Q: Which surface does this minibinder cover on its target, a fimbrial-type adhesion domain-containing protein from Pseudomonadota?

Target: MMSVSVTSTAITTLACTTPDVIVPLGSHAATEMGSMGSTTVAVNFHISMNNCPAGLGTGIGGITTVLPAIQYRIDAATTVANSAQSVVTLDSSSSATGVGVQLLDGNGAVMPLATYKTFSGYDTTNGGSYIIPFKARYYRTGNITPGSANTSMTFTMLYQ

Starting binder: GKYSKDDDVTISFREVSDNKVIIDINGQYRIEIPKDSNVEYSFNPDTNILRIIIDGEEFEIPLKKKYIKFQ

The two are predicted to dock like this:
């Protein structure tokens, strides 16, 4: 009596793939921002969410998981310079002073930090790949001295 | 609910019905499982991957922060 059965262990990833994003804001003269709250021209960018799972498929432990929404939020990785305008400070390696970076949504409205928003394009039946459009710009926060002006934010996704 | 005290990972369990619980992982993943499921987990800080085992099935959950870098 001999029976051979090979069962492979599968590892399932339960998240979209979301690459890091580099947003070049460009070189700007201080004269472009003549007063407090002045900004540079906004730069468009987007975050890609690749291969998002369906919300109505077989889930963990063999049960059907219902994920009716994908939510996302963006947080400062540095100090928040102006919470109402979603302006963050430059990172500690930057040499410029008097500027921060302002986050806007794809329509140019202020994008609140540390706040979950529902992604409206999620196809719960099929899943898929999506983008979320944004804009960003330098924002004057004080007396400007020239130098490098870099910062970062984090993107967090919530499956519900 | 219950909480894990791992410095790099926060996992909580919340009952939602007579036979279901939700696992919340770092406020990023909310996963509904049977209340009587066996749950084990381990976190690899070198890769930032949480491995979670639910009733013998193994899943990977990458907890690496995703960055938007402005320059």
């Amino acid at each position: 009596m001999m029976s051979v059965s090979v069962t492979s262990t599968a590892i399932t990833t339960l998240a979209c793939t979301t690459p890091d994003v580099i947003v070049p804001l460009g070189s700007h003269a201080a004269t472009e921002m003549g007063s407090m709250g002045s900004t540079t021209v906004a730069v468009n960018f987007h975050i890609s969410m690749n291969n998002c799972p369906a919300g109505l498929g077989t889930g963990i432990g063999g049960i059907t998981t219902v994920l009716p929404a994908i939510q996302y939020r963006i947080d400062a990785a540095t100090t928040v310079a102006n919470s109402a305008q979603s302006v963050v400070t430059l990172d500690s390696s930057s040499s410029a002073t008097g500027v921060g970076v302002q986050l806007l949504d794809g329509n140019g409205a202020v994008m609140p930090l540390a706040t979950y928003k529902t992604f409206s394009g999620y196809d719960t039946t099929n899943g898929g790949s999506y983008i979320i459009p944004f804009k960003a710009r330098y924002y004057r926060t004080g007396n400007i001295t020239p130098g490098s002006a870099n910062t970062s934010m984090t993107f967090t996704m919530l499956y519900q | 609910g219950k909480y894990s005290k791992d410095d790099d990972v926060t996992i909580s369990f919340r009952e939602v019905s007579d036979n279901k619980v939700i696992i919340d992982i770092n406020g990023q993943y909310r996963i509904e499982i049977p209340k009587d499921s066996n749950v084990e987990y381990s976190f690899n800080p070198d890769t930032n991957i949480l491995r979670i085992i639910i009733d013998g099935e193994e899943f990977e959950i990458p907890l690496k922060k995703k960055y938007i870098k402005f320059q």

A: Mainly a hydrophobic groove between the target strands carrying Val21 and Met153. The binder's last strand pairs with both, while other strands meet the target around Thr12 and Tyr159. Every structure and every gain, loss or tie here is computed, not measured. Each mutant is compared with the baseline, the best binder so far.

Q: Do the binder swaps K66G and K69R undermine what the start does well?

A: No, they are predicted to build on it, and become the baseline. Gly66 gives up lysine's contact with target Thr18 but keeps the backbone pairing. Arg69 adds a salt bridge to target Asp91 and a hydrogen bond to Ser152. Either swap could be responsible.

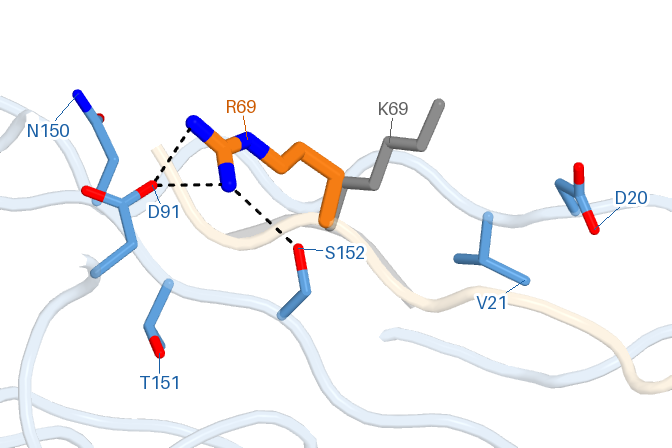
K69R near target Asp91 and Ser152, with the old side chain gray, the new one orange and target residues blue. Throughout, dashed lines are the polar contacts of just the one model drawn; only those that persist from model to model count as bonds in the text.

Q: How would you classify D46K with Y67T?

A: As affinity-enhancing in the prediction, so both carry forward. Binder position 46 has no steady target contact either way. Thr67 stops resting against target Asp20 but retains the backbone hydrogen bonds. The contacts don't explain the gain.

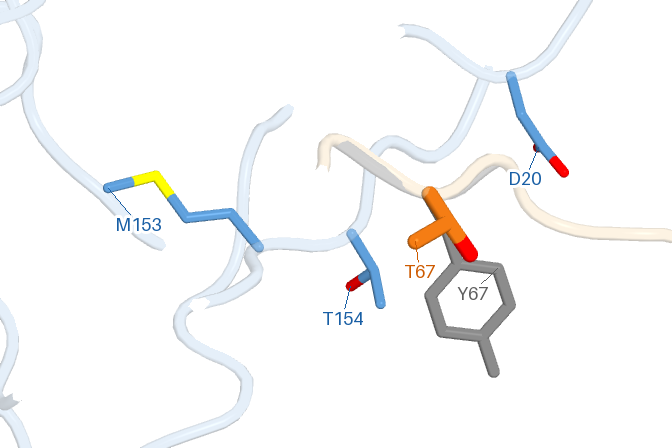
Y67T beside target Asp20, Met153 and Thr154.

Q: Is the effect of I31Y with Q71N positive, negative or null?

A: Positive, as modelled, making this the baseline. Where isoleucine meets only target Ile63, the larger Tyr31 also reaches Leu14, Leu56 and Gln160, plausibly burying more hydrophobic surface. Asn71 loses contact with target Ile22 but stays paired through its backbone.

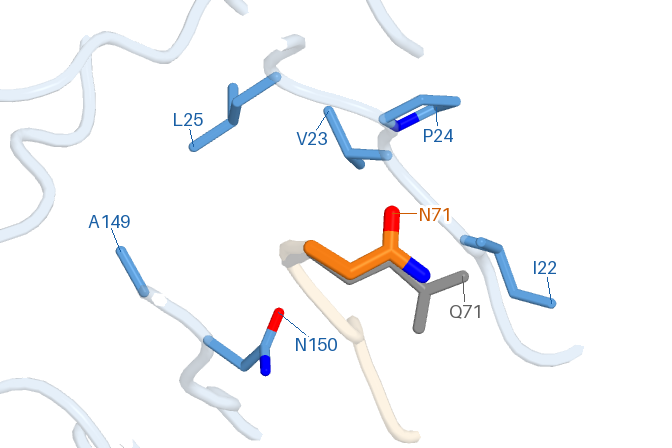
Q71N among target Ile22, Val23 and Leu25.

Q: Would I53L with F70Y be an upgrade?

A: No, a large predicted downgrade. Binder position 53 has no steady target contact. Tyr70 occupies phenylalanine's pocket, lined by target Val23, Leu25, Phe45 and Val101, where its hydroxyl may be costly to bury.

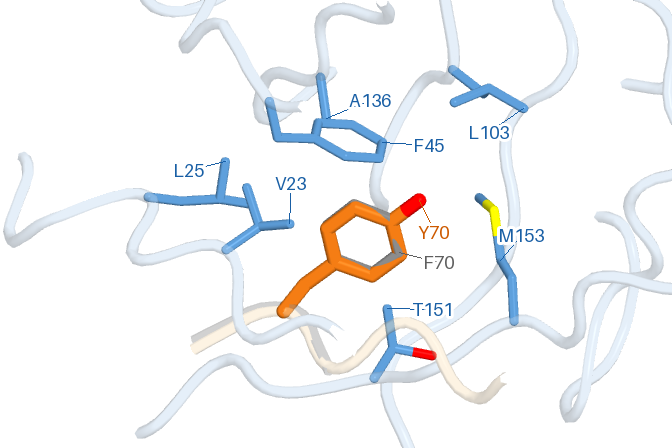
F70Y amid target Val23, Leu25 and Phe45.

Q: Do E57Y and P62A undermine the baseline?

A: Yes, predicted binding weakens. Tyr57 extends beyond target Gly61 to Ile60 and Ile63, but the pose shifts. Ala62, replacing a proline that grazes target Ala15, now pairs with target Tyr159, while binder Gln28 loses that pairing.

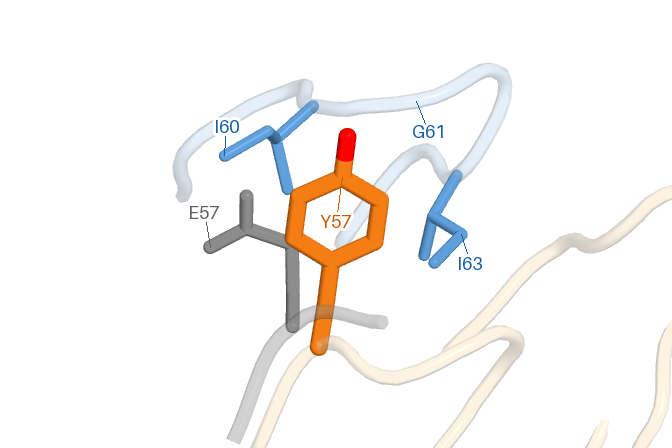
E57Y near target Ile60, Gly61 and Ile63, with the old binder laid onto the new pose.

Q: Where does R30A with I68L fall?

A: Strongly affinity-reducing, by prediction. Ala30 loses arginine's contact with target Leu158 and its pairing with Tyr159, bonding to Val66 instead. Leu68 touches more of the groove than isoleucine, so the disturbed pairing may be the cost.

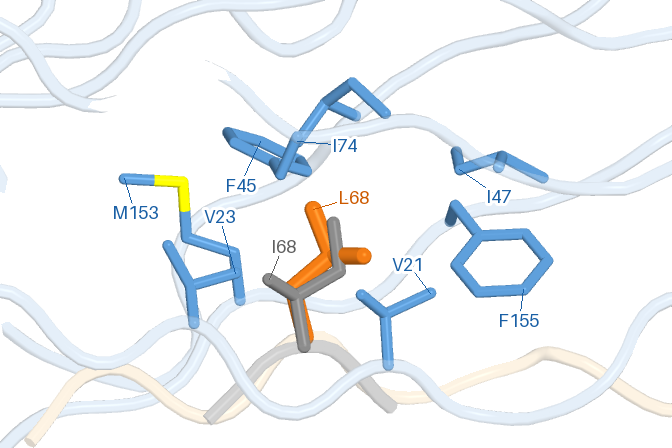
I68L among target Val21, Phe45 and Ile74.

Q: What is the effect of Y29P with I68L?

A: Sharply negative in the model. Tyr29 lies against target Leu14, Ala15 and Tyr159, whereas proline merely brushes Val66. Lacking a backbone NH, proline suits strands poorly, and binder Gln28 loses its pairing. Leu68 fills the groove as before, its own effect unresolved.

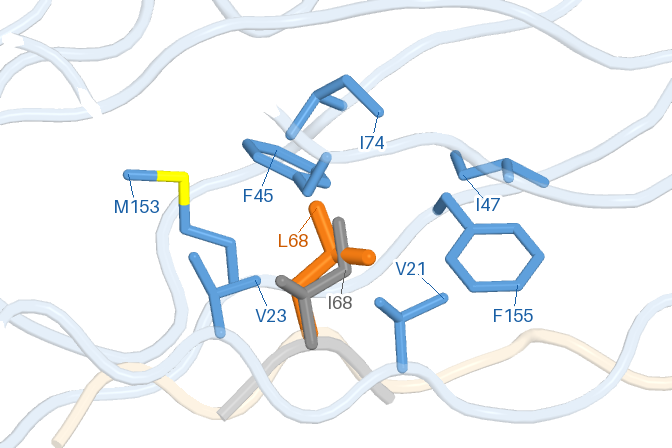
I68L near target Ile47, Met153 and Phe155.

Q: Suppose E40R and E58V go in. An upgrade?

A: No, a steep computed downgrade. Binder position 40 makes no steady target contact. Val58 engages target Ile11 and Thr12 more firmly than glutamate, but binder Tyr29 and Tyr31 lose contacts. The cause is unclear.

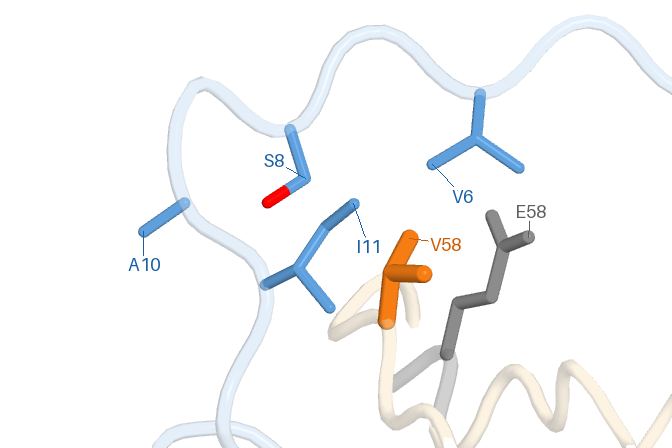
E58V beside target Ala10 and Ile11.

Q: Would Y31H with E40Y undermine the baseline?

A: Yes, severely, according to the prediction. His31 trades tyrosine's whole patch for target Ile60, perhaps being too small and polar to span it. Binder Tyr40 has no steady contact.

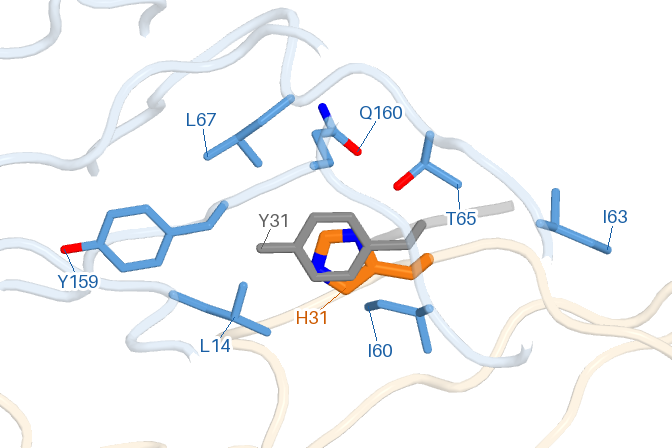
Y31H near target Leu14, Ile60 and Ile63.

Q: How does Y31F with G66S classify?

A: As strongly affinity-reducing in the model. Phe31 keeps target Leu14 and finds Ile60, but loses Leu56, Ile63 and Gln160, hinting that tyrosine's hydroxyl helps seat the ring. Ser66 adds hydrogen bonds to target Thr18, though it may crowd the space glycine leaves open.

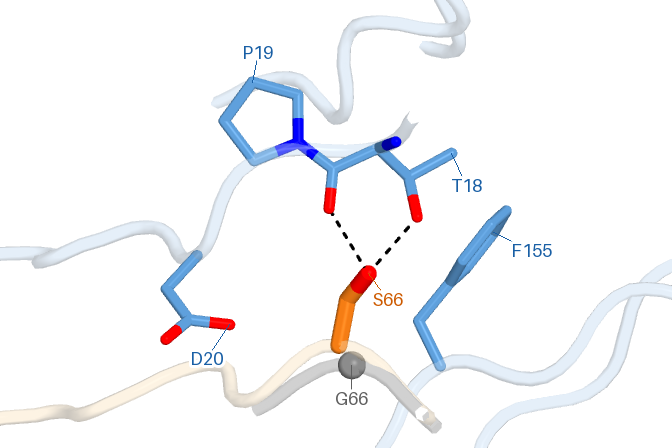
G66S beside target Thr18 and Phe155.

Q: Are I61M and T67R positive, negative or null together?

A: Positive, by prediction, and both enter the baseline. Met61 maintains isoleucine's contact with target Leu14. Arg67 keeps threonine's backbone bonds and reaches target Ser152 with a hydrogen bond. Binder Glu60 also gains bonds to target Thr12 and Thr13, so the credit is hard to divide.

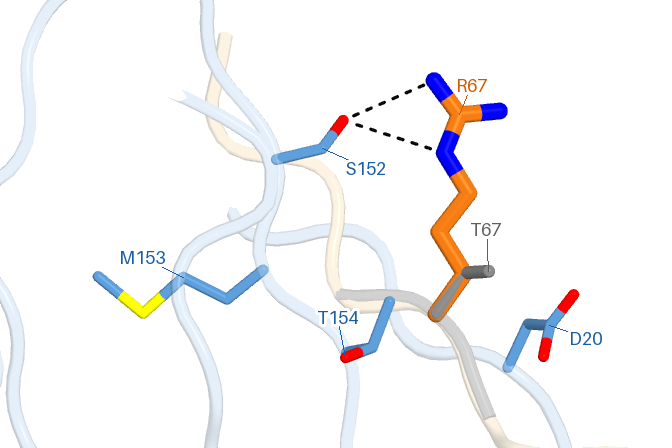
T67R near target Asp20 and Ser152.

Q: Is G27V with D55P an upgrade?

A: No, a major predicted downgrade. Val27 retains the backbone bond to target Tyr116 and adds side-chain contact, while Pro55 loses a faint touch on target Gly61 and Gly62. That explains little; both swaps may strain binder loops.

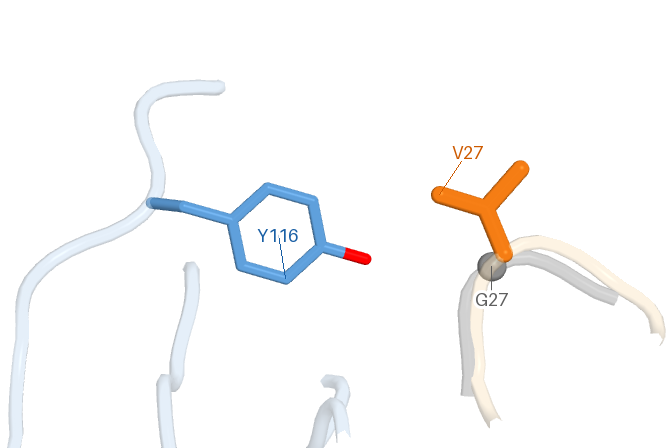
G27V beside target Tyr116.

Q: Do E32S and G66Y undermine the baseline?

A: Yes, expected affinity falls a long way. Ser32 preserves the pairing with target Thr64. Tyr66 presses against target Thr18, Phe155 and Met157, possibly too much bulk for glycine's spot.

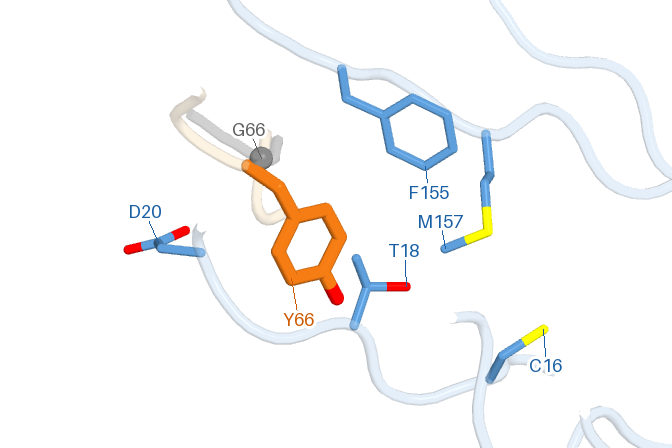
G66Y among target Thr18, Phe155 and Met157.

Q: Which class fits Y29R with I68T?

A: Affinity-reducing, by a wide computed margin. Arg29 loses target Leu14, and neighboring binder Arg30 loses its pairing with target Tyr159. The smaller, polar Thr68 no longer reaches target Ile74 or Phe155, probably leaving the groove underfilled.

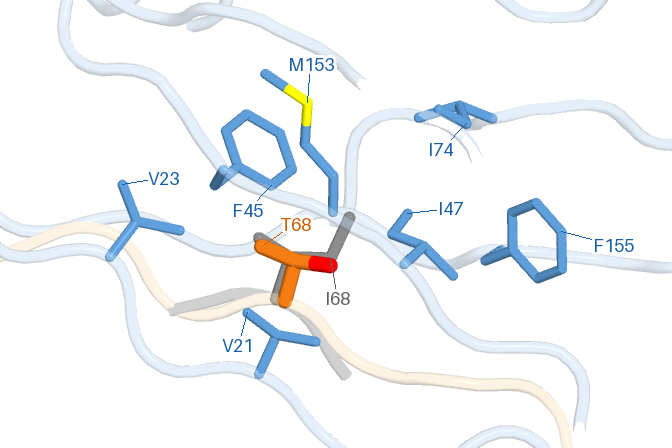
I68T amid target Phe45, Ile74 and Phe155.

Q: What effect do E58D and K64R have?

A: About null, as predicted, so the baseline stays. Both conserve charge. Asp58 keeps its contacts with target Ile11 and Thr12. Arg64 keeps the salt bridge to target Asp20 and adds bonds to Thr18, while binder Arg67 loses its bond to target Ser152.

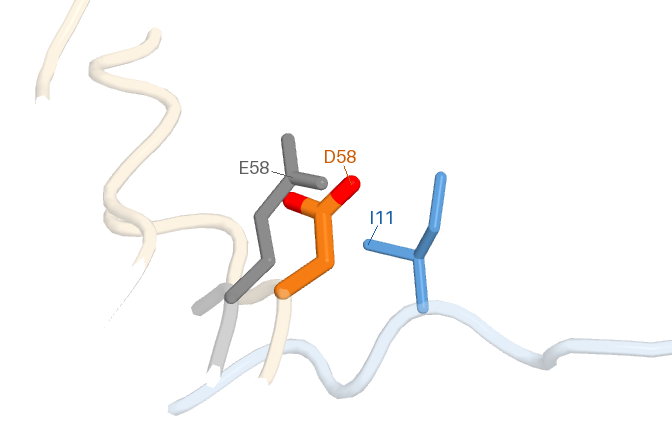
E58D beside target Ile11.

Q: Would swapping in F59H and F70Y be an upgrade?

A: No, a modelled downgrade. His59 keeps target Leu14 but exchanges Thr12 and Ile60 for Ile63. Tyr70 again puts a hydroxyl into the hydrophobic pocket, and binder Arg69 loses its salt bridge.

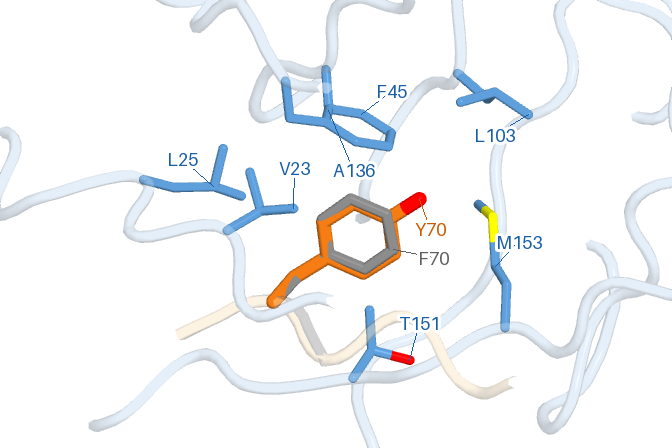
F70Y near target Phe45, Ala136 and Met153.

Q: Does Y29E with R69L undermine the baseline?

A: Yes, heavily, in the prediction. Glu29 abandons tyrosine's largely hydrophobic patch and only skims target Val66. Leu69 stays paired through its backbone but cannot form arginine's salt bridge with target Asp91.

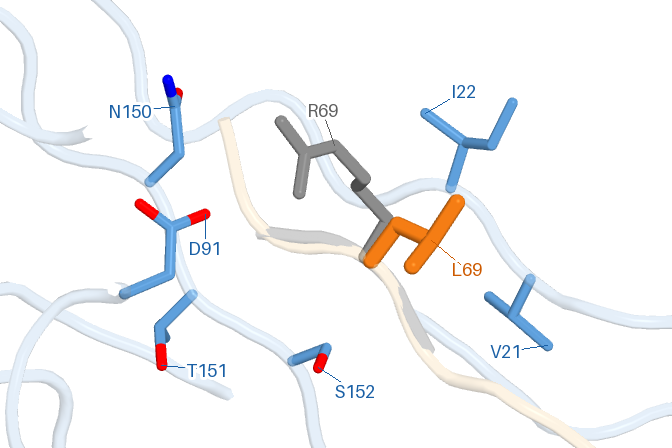
R69L near target Val21 and Asp91.

Q: How would you classify K20L with G66L?

A: As strongly affinity-reducing, computationally. Binder Leu20 meets target Ile63, where lysine just grazes Thr64. Leu66 wedges among target Thr18, Pro19, Asp20 and Ile47, and binder Ile68 loses target Val21, which again suggests crowding.

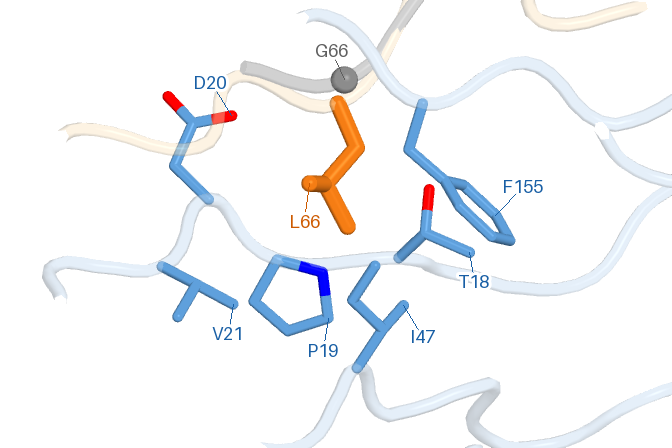
G66L among target Thr18, Pro19 and Ile47.

Q: And is R30Y with G66L positive, negative or null?

A: Deeply negative, as predicted. Arg30 and Gly66 normally pair with target Tyr159 and Phe155, but this mutant's placement is too uncertain to assign new contacts.

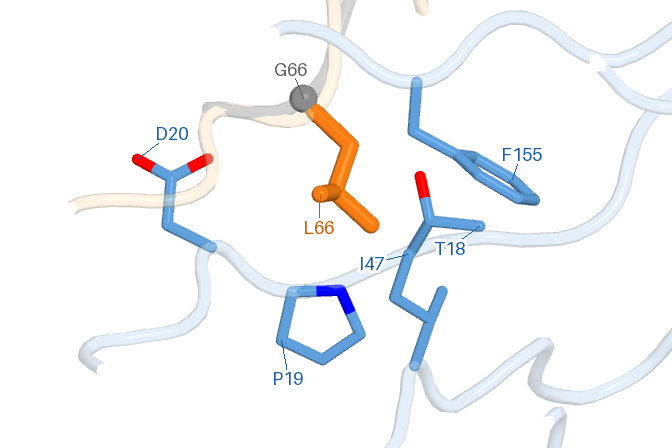
G66L near target Thr18, Asp20 and Phe155.

Q: Which design is best overall?

A: The baseline carrying I31Y, D46K, I61M, K66G, Y67R, K69R and Q71N. Its predicted binding is far better than the start's, with a confidently modelled interface.

Its sequence: GKYSKDDDVTISFREVSDNKVIIDINGQYRYEIPKDSNVEYSFNPKTNILRIIIDGEEFEMPLKKGRIRFN

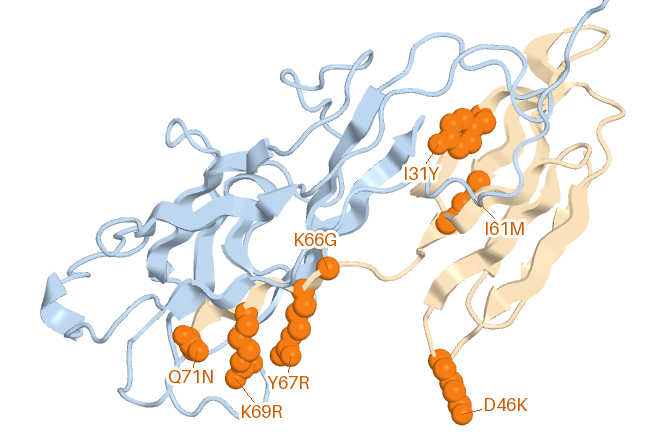
The final complex, with the target pale blue, the binder pale orange and side chains that differ from the start as orange spheres.

Q: What does this target want from a binder?

A: Because the swaps come in pairs, individual preferences are inferences. The predictions favor a strand at binder positions 66 to 71 that pairs with both edges of the groove. Ile68 and Phe70 supply its hydrophobic filling, Gly66 leaves room at target Phe155, and Arg67 and Arg69 reach target Ser152 and Asp91. Position 64 suits a positive charge facing target Asp20.

Beside the groove, they favor binder Tyr29, Tyr31 and Phe59 gathered around target Leu14, with binder Gln28 and Arg30 paired to target Tyr159, and binder Glu58 and Glu60 to target Thr12.

They disfavor anything larger than glycine at binder position 66, polar groups at 68 or 70, and replacing either of those tyrosines. Extra contacts alone do not promise better predicted binding.